Researcher: The target is the ribonuclease P protein component from Zavarzinella: MPRFRPYEHLRRAADFQAVYDRRRSAANGILVVYARENGMAYSRVGLSVSKKFGSAVRRNRIRRLLREAYRLSKEELPTGYDFVLVPRPRDDYALGDIRESLGKLVKQAVKKIEKDAQEPKPAEEPT

The starting binder is an antibody Fv: VH: EVQLQQSGAELVKPGASVKLSCTASGFPSGPYDMHWVKQRPEKGLEWIGRIIMGFGGIKYDPKFQDKATITADTSSNTAYLQLSSLTSEDTAVYYCAGTRIIDKVYWGQGTTLTVSS VL: DIQMTQSPASLSASVGETVTITCRASGNVYSRLAWYQQKQGKSPQLLVYNANKLADGVPSRFSGSGSGTQYSLKINSLQPEDFGSYYCQHNFIFPLTFGGGTKLEIK

In silico complex, binder last:
Amino acid sequence: MPRFRPYEHLRRAADFQAVYDRRRSAANGILVVYARENGMAYSRVGLSVSKKFGSAVRRNRIRRLLREAYRLSKEELPTGYDFVLVPRPRDDYALGDIRESLGKLVKQAVKKIEKDAQEPKPAEEPT
Amino acid sequence: EVQLQQSGAELVKPGASVKLSCTASGFPSGPYDMHWVKQRPEKGLEWIGRIIMGFGGIKYDPKFQDKATITADTSSNTAYLQLSSLTSEDTAVYYCAGTRIIDKVYWGQGTTLTVSS
Amino acid sequence: DIQMTQSPASLSASVGETVTITCRASGNVYSRLAWYQQKQGKSPQLLVYNANKLADGVPSRFSGSGSGTQYSLKINSLQPEDFGSYYCQHNFIFPLTFGGGTKLEIK
Repeated sequence: MPRFRPYEHLRRAADFQAVYDRRRSAANGILVVYARENGMAYSRVGLSVSKKFGSAVRRNRIRRLLREAYRLSKEELPTGYDFVLVPRPRDDYALGDIRESLGKLVKQAVKKIEKDAQEPKPAEEPT
Repeated sequence: EVQLQQSGAELVKPGASVKLSCTASGFPSGPYDMHWVKQRPEKGLEWIGRIIMGFGGIKYDPKFQDKATITADTSSNTAYLQLSSLTSEDTAVYYCAGTRIIDKVYWGQGTTLTVSS
Repeated sequence: DIQMTQSPASLSASVGETVTITCRASGNVYSRLAWYQQKQGKSPQLLVYNANKLADGVPSRFSGSGSGTQYSLKINSLQPEDFGSYYCQHNFIFPLTFGGGTKLEIK
């Protein structure tokens, strides 16, 4: 039902790096969500699954679960952000738990971004 | 069923400010985008900006950045468009439009603003 | 910013005719292009999204096409209820600009 179109994927390493460089994230025992404003009328998502999770087959299963969780949840998520989803190591993953975590963590990460827009930047930053 | 109800017509003097409202009902829970659109008499549609209801994420067309202020009250599902330093160029119908999915866009009935000396 | 150039600005046609309205973007909008109909005295209504997908309840005589920077709305077998104004809008990057509109009058 909800579609996950090709243009909604983060694919380029530079795009992943831009999300990490924004330094806004939220995490729980299941998932870390990084977020950045993207200037687009839609959101994009990238997946980062470490090789330490095991075989290619296991990693692809985790990627499919994350992708499906995002696809089923995207109508409930804000638009105009790039997200990077990083699963935490666990014995098993349930789609429902991933969806619940995704919804909460996206909300938290985006709220941090929106707080930045409301507050003057400190002049403490180096270059 | 989703419905957007806008505030009534306004007659205001040049130099004043006005705050227009748009109240949504019937959206499923979760965020949705609320857009503001201007239409001057016998003119086309102009996108002013949008807010993500429940989150913020406010964006403006640069042409309206010093004219318009978009806000919302999540508890009442109401978005606001404030227009400052009104001139005759601000005389128009103002629409709100709400959407969660790209294939469904819900429009308010429009609010007529007349700026007259 | 992406600007949308819509043509023609006005059009007269008879019931039963086929008409085409065009919309050109100043930059690629990747088929994130909508068409709206606005009847006299009414709010706009979505006809087409993603360049070629009909919104629910829109008659099949309407069709959208195009990609990149060039898009079209076609109305086959024009009906009396089709007169009004038509607008394209992209929803790719902010600002989400509209085309200038096409006023369609039925002879």

How does it sit?

Modeller: Every structure and binding outcome here is computed, not measured. H: and L: mark the binder's heavy and light chains, each numbered sequentially, and unprefixed residues are the target's.

In CDR-H1, H:P31 rests on E76, L77 and P78, and H:D33 hydrogen-bonds to T79. In CDR-H2, H:I52 and H:F55 meet P78, with H:F55 also reaching K107 and V110, while the backbones of H:G54 and H:G57 bond to K111 and E114. CDR-H3 contacts E75. The light chain covers Y7 and the loop from G39 to Y42.

Researcher: In the first trial, would H:G57S strengthen the grip?

Modeller: No, the predicted grip is much weaker. Glycine's backbone bonds to E114, but serine yields no reliable pose, so the cause is unclear. The starting design remains the incumbent, our best so far.

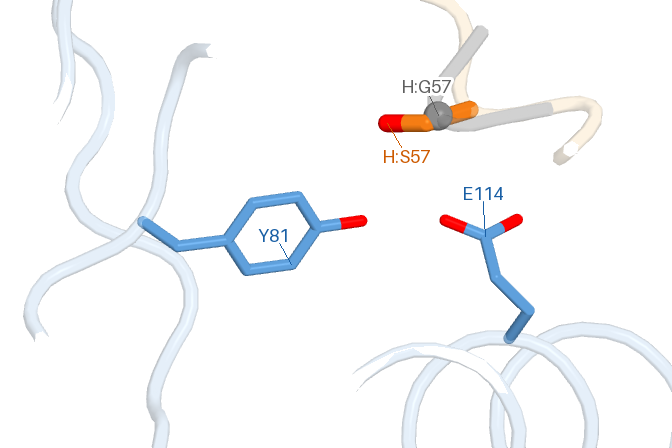
H:G57S near Y81 and E114, with the old side chain gray, the new one orange and target residues blue. Only one of the repeated predictions is pictured each time, with dashes for its possible hydrogen bonds; some don't hold up in repeat predictions, and the text doesn't count them.

Researcher: What is the expected outcome of L:F94L?

Modeller: Probably diminished binding. This CDR-L3 phenylalanine lies against G39, M40 and A41, with a backbone bond to G39. Leucine may cover that loop less well than a flat ring, though there is no trustworthy pose to check.

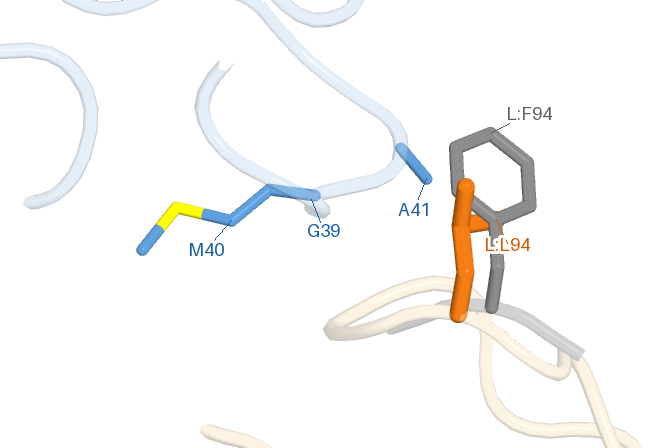
L:F94L beside G39, M40 and A41.

Researcher: Briefly, how does H:G57F change binding?

Modeller: It sharply erodes predicted binding. A bulky ring might crowd the spot where glycine meets E114, but the placement is too uncertain to say.

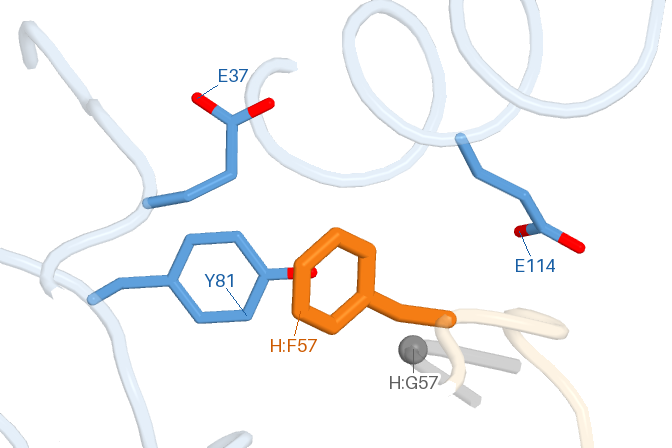
H:G57F with E37, Y81 and E114.

Researcher: Would H:D33H, H:R50F and L:R32K together help or hurt?

Modeller: They are predicted to hurt badly. In the incumbent, H:D33 bonds to T79, H:R50 grazes it, and L:R32 in CDR-L1 bonds to Y7 and leans on both Y7 and Y42. With three changes and no dependable pose, none can be singled out.

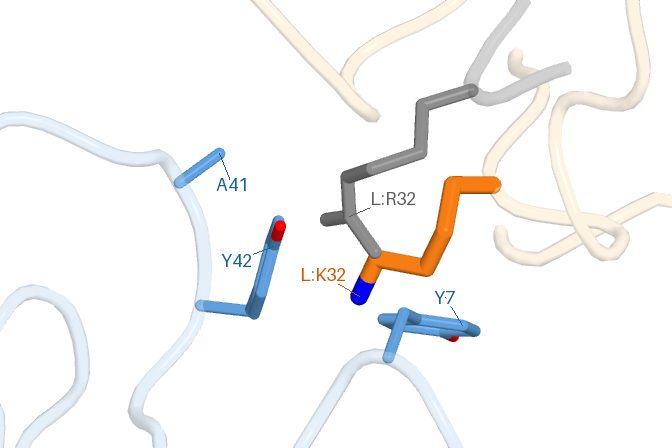
L:R32K with Y7, A41 and Y42.

Researcher: Would H:D33E alone tighten the hold?

Modeller: No, the modelled hold weakens. Glutamate keeps the charge but adds a carbon, which might misalign the T79 bond in this setting. No convincing pose emerges, and the starting design stays.

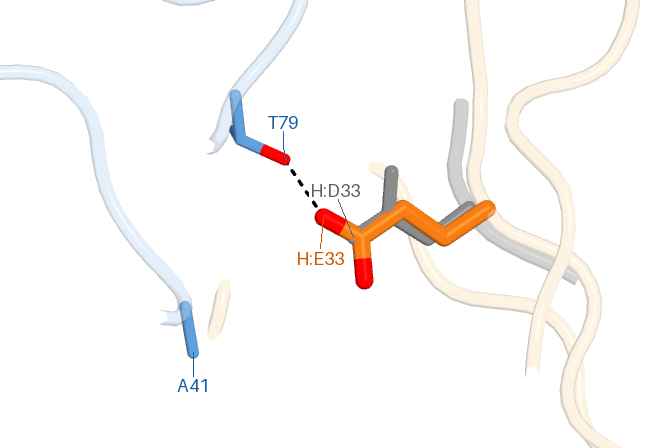
H:D33E near A41 and T79.

Researcher: What should we expect from H:P31K?

Modeller: Probably improved binding. Proline only packs against E76 through P78, whereas lysine keeps touching E76 and bonds to the backbone of L77. H:S29 gains a hydrogen bond to E76, and H:R100 trades its bond to the E75 backbone for a salt bridge with E76. A flexible, positive donor plausibly suits this acidic helix end. This becomes the incumbent.

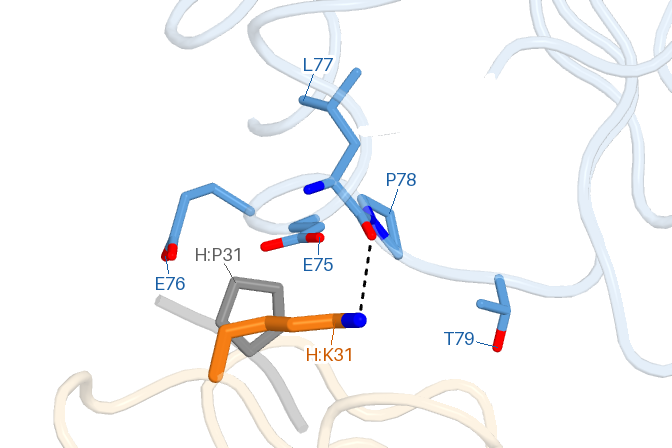
H:P31K beside E75, E76, L77, P78 and T79.

Researcher: What does combining H:D33E, H:G57S and L:F92Q do?

Modeller: It boosts predicted binding. H:D33 only brushes T79 in the incumbent, and the longer glutamate restores a hydrogen bond. H:S57 bonds to Y81, replacing glycine's bond to E114. L:Q92 keeps phenylalanine's backbone bond to A41 and packing on Y42, and adds a hydrogen bond to Y42. H:K31 also gains a bond to the E75 backbone, and H:I52 packs against T79.

Both heavy-chain changes fare worse alone in the starting design, so context may matter, or L:F92Q may outweigh them. All three carry forward.

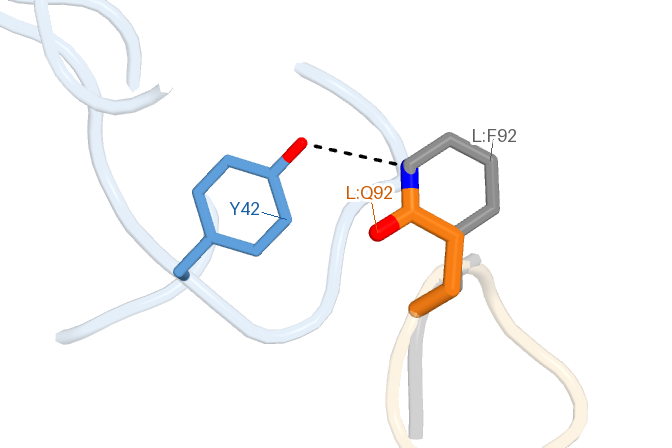
L:F92Q beside Y42.

Researcher: Would H:K31I help or hurt the interaction?

Modeller: It is expected to hurt greatly. Lysine bonds to the backbones of E75 and L77 and lies against E76, while isoleucine hardly reaches E76. H:I52 also loses its T79 packing, though H:S57 gains contact with E114. Proline's and isoleucine's side chains cannot donate hydrogen bonds, which may explain why both trail lysine.

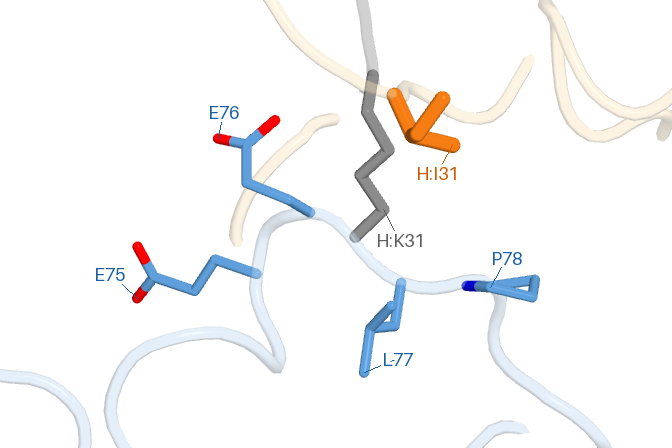
H:K31I with E75, E76, L77 and P78.

Researcher: Would H:F55G, H:S57F and L:I93K strengthen the grip?

Modeller: No, the computed grip is far weaker. The changes remove the ring on P78 and K107 and the hydroxyl bonded to Y81, and put a charge where isoleucine meets M40. Any could matter, and no credible pose separates them.

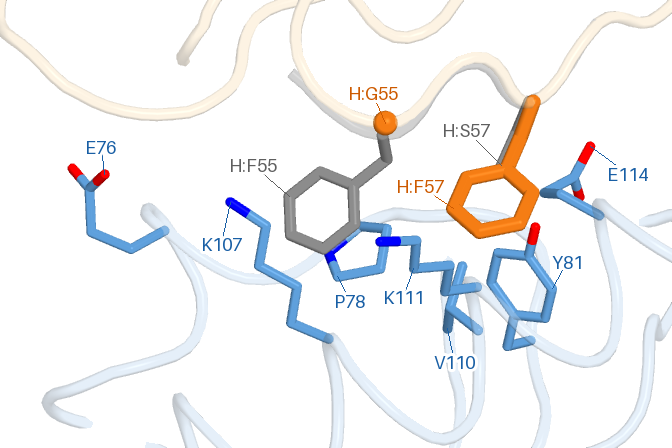
H:S57F and H:F55G laid onto the earlier design's pose, with E76, P78, Y81, K107, V110, K111 and E114.

Researcher: What is the likely outcome of H:S29G, H:F55T and H:G56R?

Modeller: Greatly diminished binding, by prediction. The hydroxyl bonded to E76 goes, the ring on P78 gives way to a small side chain, and a long arginine replaces a glycine that skims E114. The pose is unresolved, so the cause is too.

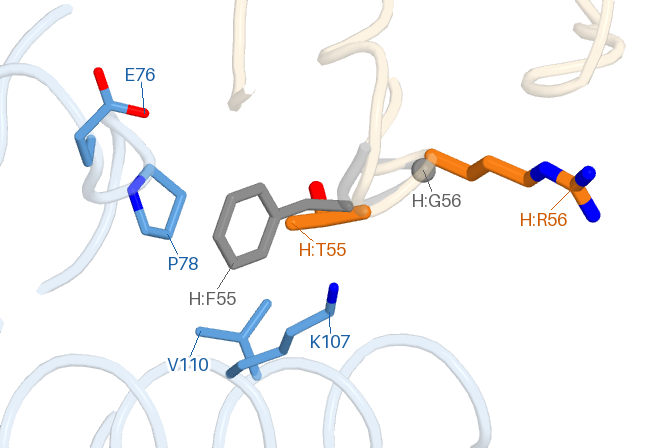
H:F55T and H:G56R laid onto the earlier design's pose, with E76, P78, K107 and V110.

Researcher: What does H:F55Y do?

Modeller: It boosts modelled binding. Tyrosine keeps the ring against P78 and K107, also touches V110, and adds a hydrogen bond to the E76 backbone. Its hydroxyl seems to supply a polar anchor at no cost in packing. This is the new incumbent.

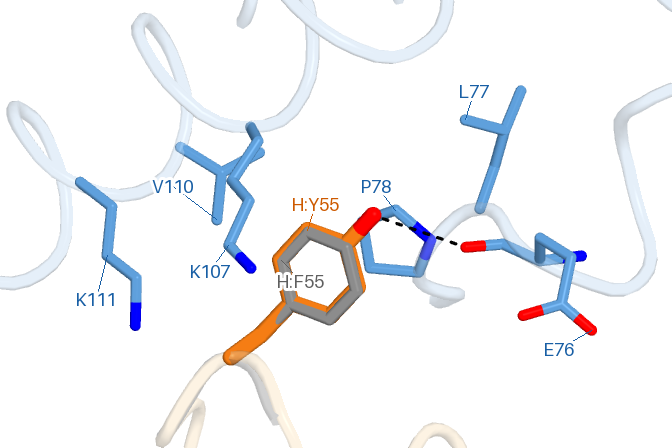
H:F55Y among E76, L77, P78, K107, V110 and K111.

Researcher: Would H:I52R, H:G56N and H:S57A help or hurt?

Modeller: The prediction is that they hurt severely. Arginine brings charge to where isoleucine packs on P78 and T79, and asparagine adds bulk near E114. Alanine lacks the hydroxyl of H:S57, which by now bonds to both Y81 and E114. Without a firm pose, these are only possible causes.

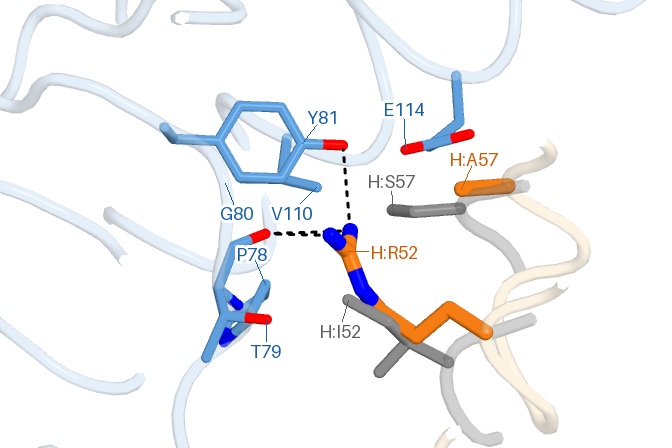
H:I52R and H:S57A with P78, T79, G80, Y81, V110 and E114.

Researcher: Would H:Y55W, L:N91S and L:Q92L firm up the hold?

Modeller: No, the predicted hold is much weaker. Tryptophan keeps tyrosine's packing and adds V106, but loses the E76 backbone bond. Leucine retains the A41 backbone bond and Y42 packing, but cannot hydrogen-bond to Y42. Either residue at L:91 only grazes A41. Elsewhere, H:S29 loses its E76 bond and L:R32 gains packing on Y7. Extra packing apparently fails to repay the lost hydrogen bonds, though no change is isolated.

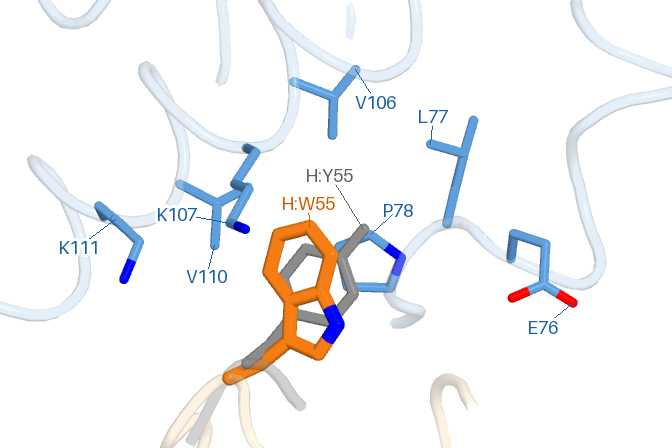
H:Y55W among E76, L77, P78, V106, K107, V110 and K111.

Researcher: What outcome is expected for L:F94Q?

Modeller: Probably far poorer binding. The backbone bond to G39 survives, but the packing on G39 through A41 disappears. The pose shifts, and H:K31 loses its contacts with E75, E76 and L77. Taken with the leucine result, this suggests the ring helps seat the whole Fv. The incumbent stays.

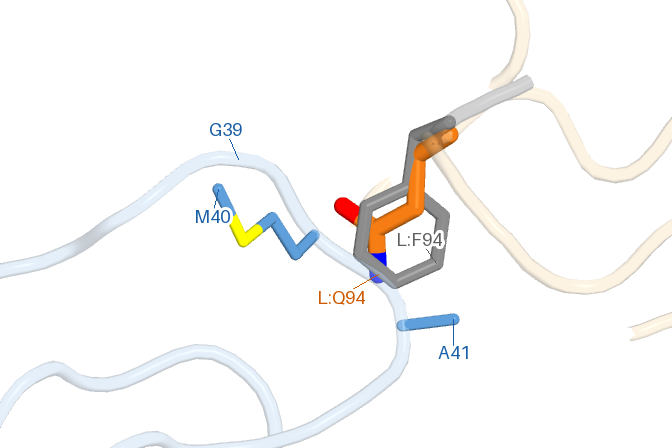
L:F94Q beside G39, M40 and A41.

Researcher: Which design is best overall?

Modeller: The one carrying H:P31K, H:D33E, H:F55Y, H:G57S and L:F92Q. It is predicted to bind far better than the start, with a confidently modelled interface: VH: EVQLQQSGAELVKPGASVKLSCTASGFPSGKYEMHWVKQRPEKGLEWIGRIIMGYGSIKYDPKFQDKATITADTSSNTAYLQLSSLTSEDTAVYYCAGTRIIDKVYWGQGTTLTVSS VL: DIQMTQSPASLSASVGETVTITCRASGNVYSRLAWYQQKQGKSPQLLVYNANKLADGVPSRFSGSGSGTQYSLKINSLQPEDFGSYYCQHNQIFPLTFGGGTKLEIK

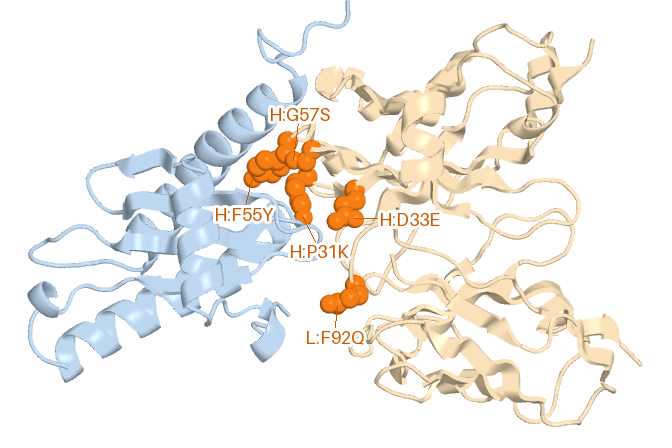
The whole final complex, with the target pale blue, the binder pale orange and side chains that differ from the start as orange spheres.

Researcher: What does this target want from a binder?

Modeller: The predictions favor hydrogen-bond donors and positive charge around E75 to L77, supplied by lysine at H:31 with support from H:S29 and H:R100. They favor tyrosine at H:55, covering P78, K107 and V110 while bonding to the E76 backbone, and phenylalanine at L:94 against G39 to A41.

Glutamate at H:33, serine at H:57 and glutamine at L:92 offer polar partners for T79, Y81 and Y42, but are supported only as a set, alongside H:K31. H:I52, L:R32 and L:I93 look worth keeping, though none is changed alone.

The predictions argue against a nonpolar side chain at H:31, a bulky ring at H:57, giving up the ring at L:94, and, less certainly, shrinking H:55 or trading hydrogen bonds for more packing.